# A helical minibinder against a LytTR family DNA-binding domain

The starting design was a 94-residue helical minibinder that laid its first three helices against the target, a LytTR family DNA-binding domain-containing protein from an unclassified Lactobacillus. All structures and effects described here came from computer prediction, not measurement.

Target sequence: MLVKFNIDPQFKPTWIAINTDKKTTKLEKMACSIKHLVNDWQIQGSRNNQIKMIPLYEITRFYTQNKYVVCEAGGQTYRIKARIYELNNSLPPNTFIQISSSEIVSLASIDSLTLTKTGCYQVNLTTGETTFTSRRYMQKLRKEFLQ

Starting binder sequence: MSILEEIREDMEDALEDPEEFYEVLGESERDRWIQSSLSGFFLNLIELVKEGNVDKEEVREIVEELVEMVKENGHEEYGVEDYASDVEEVLEEQ

Folding the sequences together gives this model.
């Protein structure tokens, strides 16, 4: 299946179309999955005393910093008024994965995993950044990422 | 596995051998990862105390153990004593 950008001012706001000669059950399931991925899932974050709604698809990871949870989106860091365990329970299924008690990573942002000498995974992100799992979360990551 | 045992394991993972980290991570990423891990760890303890799901004296023992682990691994500059004070403050409020 080909995926491309069609760039024109008439496509505001941005939308996705499946161009096909027949509507099939397979394409209906695909459209449903795309809808869950790109639905207006947002989370409220703050930066410099300003509140912003941040689209989930822009978020690479959540982690704790300085007694707060923050997220990284578009090269910026935003404070999130939620705990890591609350996020893990409320984020849409199959979009993020918790890799330690203090960090949740976007599945789409994981470039690769490298097994370390200590038996944890090094998690290499598409941003070029690297982080690690803890042993307890390694089993869940292995199950969901390496299926 | 008990919730406190899970916390101990997570701390051990957070304080893993820095040589492996420095060979793979730059110093600033290592620093962020340690700071983030310590922050999250003590925030989780605070939430457990507020929920009333843990014994106060067991929490004090775990906090003392965690502070010692952080110091033994040379990471006391990340403010572990400030985090420990925050936990004790919440314990006194309960």
């Amino acid at each position: 299946m080909l995926v491309k950008f069609n760039i024109d001012p008439q496509f505001k706001p941005t939308w996705i179309a499946i161009n096909t000669d027949k509507k099939t059950t397979k394409l209906e399931k695909m459209a449903c999955s795309i809808k869950h991925l790109v639905n207006d899932w947002q989370i409220q974050g703050s930066r410099n005393n300003q509140i912003k709604m941040i689209p989930l698809y822009e978020i690479t990871r959540f982690y704790t910093q300085n007694k707060y949870v923050v997220c990284e989106a578009g090269g910026q860091t935003y404070r999130i008024k939620a705990r890591i365990y609350e996020l893990n329970n409320s984020l849409p299924p199959n979009t993020f994965i918790q890799i330690s008690s203090s960090e949740i990573v976007s599945l789409a942002s994981i470039d690769s995993l490298t097994l370390t000498k200590t038996g944890c995974y090094q998690v290499n992100l598409t941003t070029g950044e690297t982080t690690f799992t803890s042993r307890r979360y390694m089993q869940k990551l292995r199950k969901e990422f390496l299926q | 596995m008990s919730i406190l045992e899970e916390i101990r394991e997570d701390m051990e993972d957070a304080l893993e051998d820095p040589e492996e980290f420095y060979e793979v991570l730059g110093e600033s990423e290592r620093d962020r990862w340690i700071q983030s891990s310590l922050s999250g760890f003590f925030l989780n303890l605070i939430e457990l105390v507020k929920e009333g799901n843990v014994d106060k004296e067991e929490v004090r023992e775990i906090v003392e153990e965690l502070v010692e682990m952080v110091k033994e691994n040379g990471h006391e500059e990340y403010g572990v004593e400030d985090y420990a004070s925050d936990v004790e403050e919440v314990l006194e409020e309960q």

On binder helix 1, D10 and D13 formed salt bridges with target R136 and R135, respectively. On helix 2, E20 met target T116 and K117, while F21 and L25 packed against target F132. Helix 3 placed W33 against F132, hydrogen-bonded to target T64 through S36, and paired E47 with target R83. From helix 5, D86 reached target K67.

Every mutation below was made in the binder, starting from the best design at that point, called the incumbent.

## E47D

The E47D mutant was predicted to bind the target more avidly than the starting design. The shorter acid on helix 3 kept the salt bridge to target R83 but no longer packed against it. Aspartate may have held that charge pair with less flexibility, although contacts also shifted elsewhere. This mutant became the incumbent.

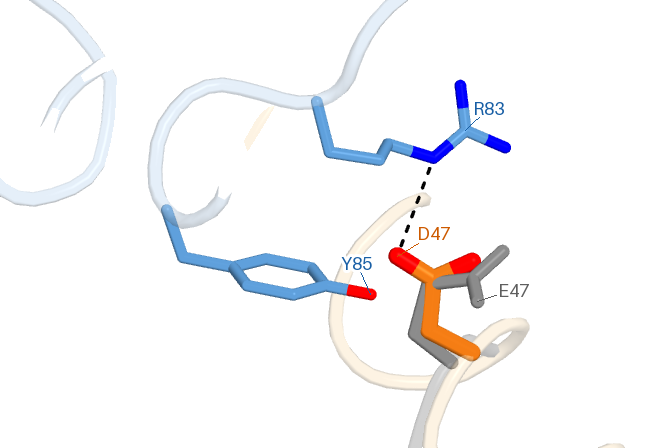
E47D beside target R83 and Y85, with the old side chain gray, the new one orange and target residues blue. Only one of the repeated predictions is pictured each time, with dashes for its possible hydrogen bonds; the text goes by what most predictions agree on, which may be fewer bonds.

## V24A

Under V24A, computed affinity hardly moved. The helix 2 valine had packed against target Q122 and F132, whereas alanine only grazed Q122. That packing apparently contributed little here, and the incumbent stayed.

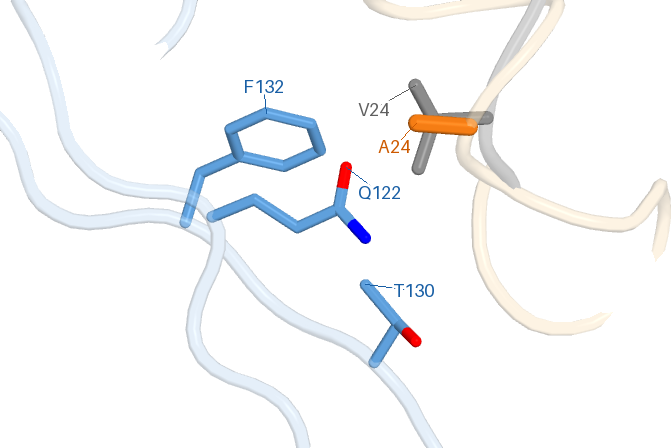
V24A with target Q122, T130 and F132.

## D47N

D47N was expected to lower affinity for the target. Asparagine has nearly the shape of aspartate but lacks the charge for a salt bridge to target R83, which may matter for a side chain of this shape. The mutant could not be placed reliably on the target and was dropped.

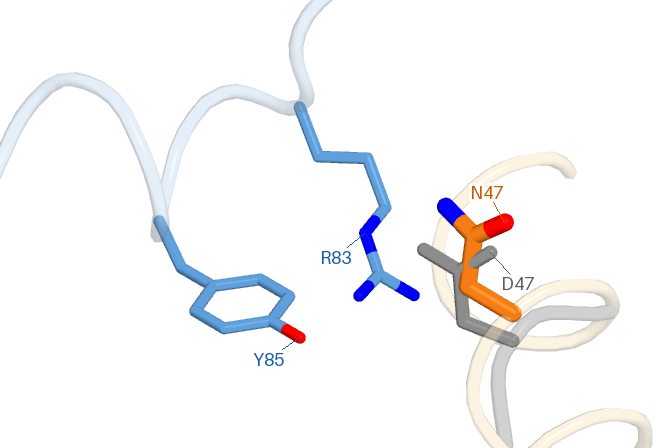
D47N with target R83 and Y85.

## D17E and D47G

D17E with D47G hurt predicted binding. Binder D17, in a loop, had rested against target T118, but the longer glutamate found no lasting partner. Glycine gave up the salt bridge to target R83 and tends to destabilize helices. Either mutation could have been responsible, and neither was kept.

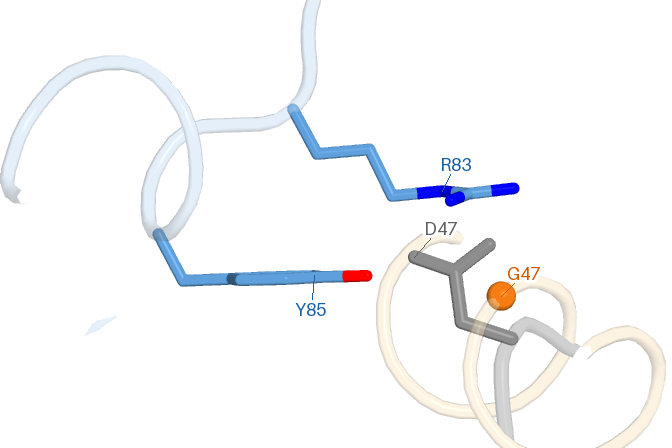
D47G with target R83 and Y85.

## D13N and D47L

The D13N/D47L mutant was predicted to bind far less avidly than the incumbent. Binder D13 had engaged both the side chain and backbone of target R135, and D47 had paired with target R83. Neutralizing both acids removed the basis for salt bridges at widely separated sites. No dependable pose emerged, and the pair was discarded with its effects unseparated.

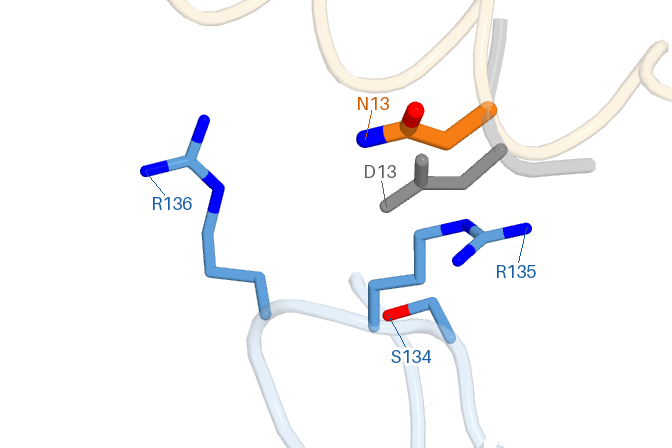
D13N with target S134, R135 and R136.

## R32Y and S36F

Under R32Y and S36F, modelled affinity fell steeply. On helix 3, R32 had packed against target R61 and Y63, formed a salt bridge with E103 and hydrogen-bonded to T131. Binder S36 had hydrogen-bonded to target T64. Tyrosine lacks arginine's charge, and phenylalanine puts a bulky ring in place of a small hydroxyl group. Lost polar contacts or crowding were plausible causes, but the mutant's placement was too uncertain to tell. It was set aside.

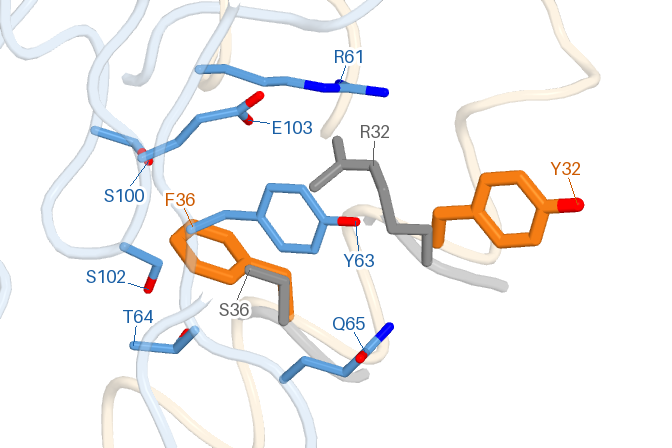
R32Y and S36F, laid onto the incumbent's pose, with target R61, Y63, T64 and E103 among the residues drawn.

## S36T and L43V

S36T with L43V was expected to lower affinity sharply. Threonine retains the hydroxyl that serine offered target T64, but its extra methyl may have crowded that close contact. Valine has less reach than L43, which had packed against target K67 and R83. Both new residues are also β-branched, a shape that helices accommodate less readily. The model found no reliable arrangement, and the incumbent remained.

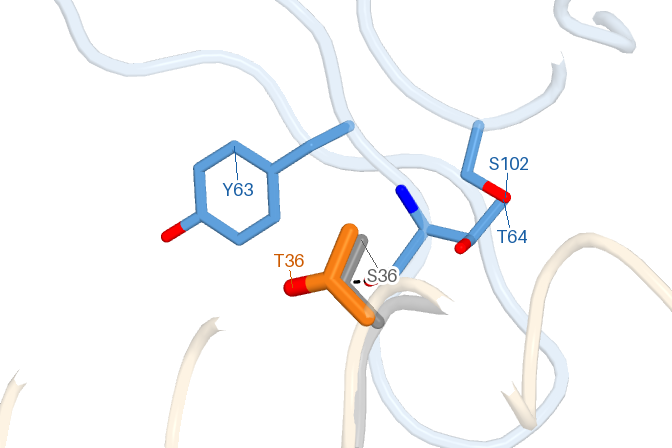
S36T with target Y63, T64 and S102.

## E16Y and E23W

E16Y with E23W neither helped nor hurt predicted binding appreciably. Binder E16, on helix 1, had only brushed target R135, while E23, on helix 2, had formed a salt bridge with target K117. Neither aromatic replacement made a persistent contact, suggesting that these positions were peripheral. The pair was not carried forward.

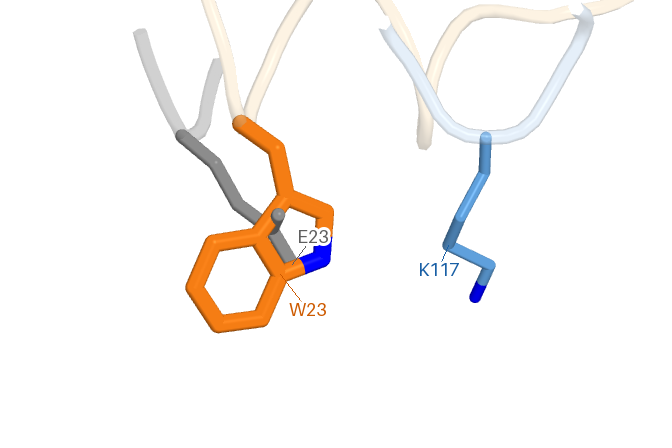
E23W with target K117.

## E20N and D47E

The E20N/D47E mutant was predicted to bind less avidly than the incumbent. Binder E20 had packed against and hydrogen-bonded to target T116, but the shorter asparagine held no consistent contact. Glutamate at 47 lay against target R83 without the salt bridge. This reversed the earlier favorable mutation, so the decline could not be assigned to E20N alone. Neither was retained.

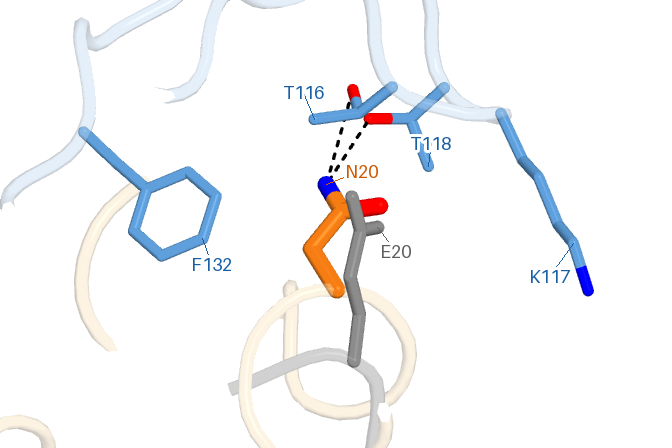
E20N with target T116, K117, T118 and F132.

## R30A and D47P

Under R30A and D47P, both on helix 3, computed affinity rose greatly. Position 30 had no regular contact with the target before or after. Proline gave up the salt bridge to target R83 and scarcely reached it. Meanwhile, on helix 1, I7 gained packing against target S101, and D10 gained hydrogen bonds to that serine's side chain and backbone. Binder V24 lost its packing, and E20 its hydrogen bond to target T116.

The local contacts did not explain the gain. Proline can bend or end a helix, while alanine favors helical structure, so either may have altered how the binder sat. The double mutant became the incumbent.

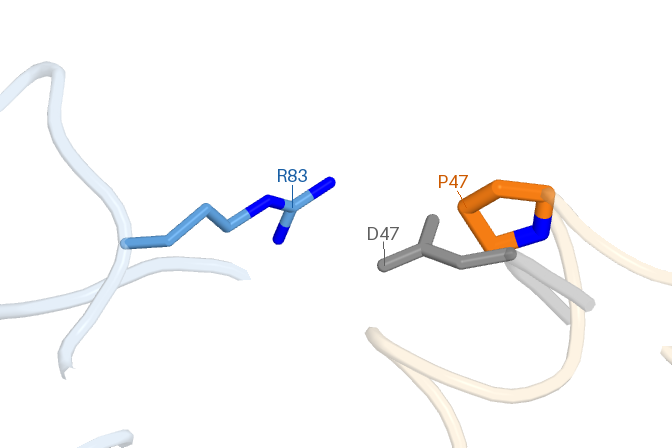
D47P beside target R83, with the old binder laid onto the new pose.

## E20R and P47D

E20R with P47D was expected to lower affinity greatly. Binder E20 had packed against target T116 and K117 and hydrogen-bonded to the K117 backbone. Arginine lost these contacts and brought its positive charge near target R135. Aspartate restored the salt bridge to target R83, but the helix 1 contacts with S101 disappeared. The recovered bridge evidently did not compensate, and the pair was rejected.

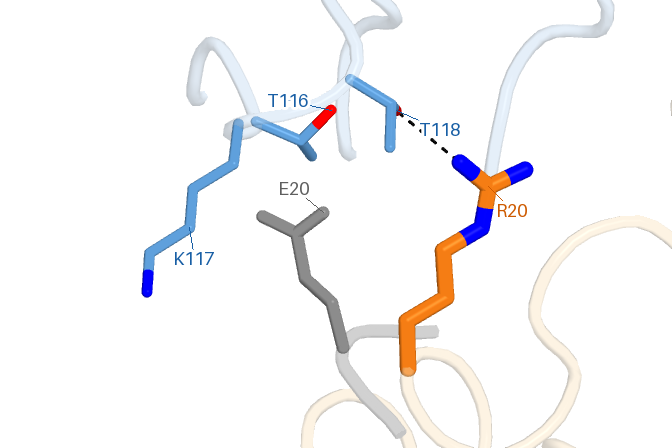
E20R with target T116, K117 and T118.

## D13E and S36T

D13E with S36T badly hurt predicted binding. Binder D13 had fitted against target C120, S134 and R135, and S36 against target T64. Each replacement kept the functional group but added a carbon, and no trustworthy pose resulted. These sites may demand exact size, although neither mutation was tested alone. The incumbent was unchanged.

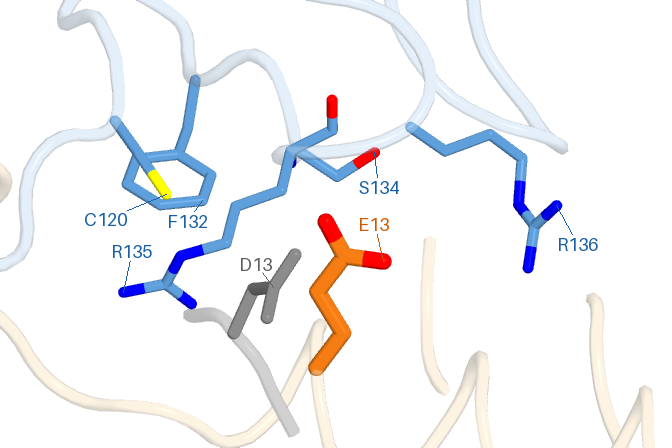
D13E, laid onto the incumbent's pose, with target C120, F132, S134, R135 and R136.

## V24A and P47D

The V24A/P47D mutant was predicted to bind much less avidly than the incumbent and was not kept. Position 24 exchanged a backbone hydrogen bond to target Q122 for packing against F132. Aspartate regained the bridge to target R83 and packed against Y85, while binder I7 and D10 lost contacts with target S101. Because V24A had been about neutral earlier, removing proline was the likelier cause, though the background had since changed.

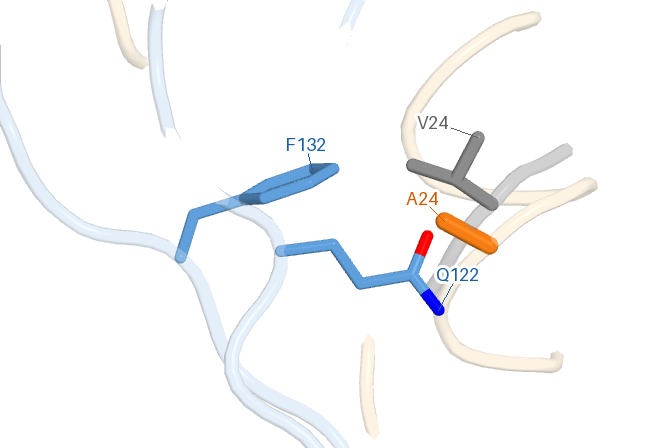
V24A with target Q122 and F132.

## E20R and V24A

Under E20R and V24A, modelled affinity dropped sharply. Arginine left target T116 and K117 for T118, close to the like charge of R135. Alanine again packed against target F132 in place of the backbone bond to Q122. The contacts with target S101 vanished even with P47 present, so proline did not guarantee them. This pair was also dropped.

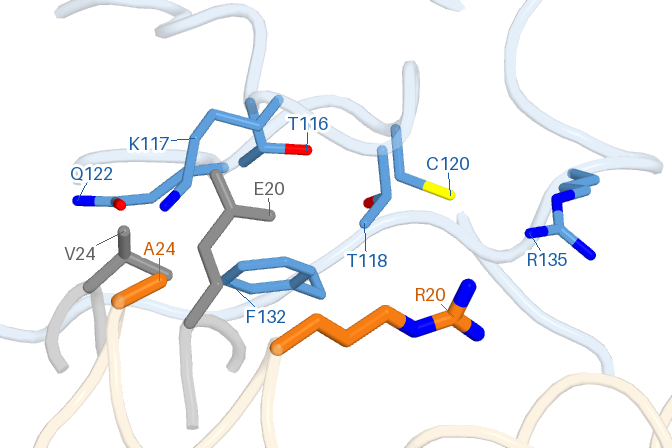
E20R and V24A, with target T116, K117, T118, Q122, F132 and R135 among the residues drawn.

## E20R

E20R alone was expected to lower affinity greatly. Arginine packed against target T118, giving up glutamate's contacts with T116 and K117, and helix 1 again lost its hold on target S101. Its side chain cannot accept a hydrogen bond as glutamate's can, and probably suited this basic region poorly. This mutation could by itself account for the losses in both double mutants containing it. The incumbent stood.

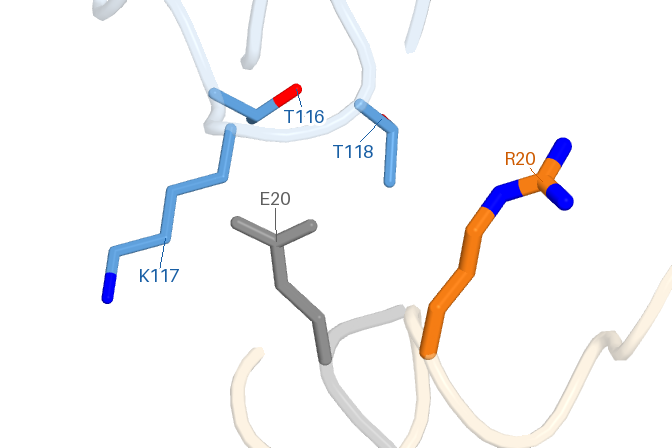
E20R with target T116, K117 and T118.

## What this target wants from a binder

The best design differed from the start by R30A and E47P and was predicted to bind far better, with a confidently modelled interface.

Best binder sequence: MSILEEIREDMEDALEDPEEFYEVLGESEADRWIQSSLSGFFLNLIPLVKEGNVDKEEVREIVEELVEMVKENGHEEYGVEDYASDVEEVLEEQ

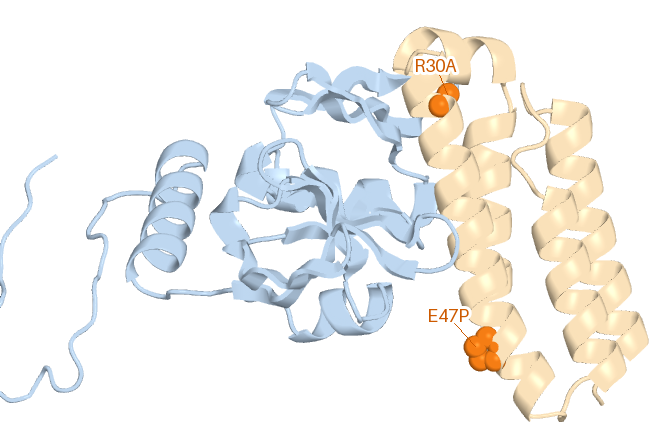
The whole final complex, with the target pale blue, the binder pale orange and side chains that differ from the start as orange spheres.

The predictions favored acidic side chains facing the basic region around target K117, R135 and R136. The clearest case was glutamate at binder position 20, with support for aspartate at 13 coming only from double mutants. The best design also set I7 and D10 against target S101, and these contacts weakened or vanished in every less favorable descendant with a reliable pose.

Binder F21, L25 and W33 supplied hydrophobic packing around target F132, although they were never varied. Along helix 3, paired mutations favored keeping a small serine at 36 against target T64, arginine at 32 near target E103, and leucine at 43. At 47, aspartate beat glutamate and asparagine, yet proline together with A30 did best, so a salt bridge to target R83 was not essential.

The predictions argued against arginine at 20 and, less directly, against neutralizing or lengthening D13, enlarging S36, or returning P47 to aspartate. Aromatic residues at 16 and 23 and alanine at 24 offered no predicted gain.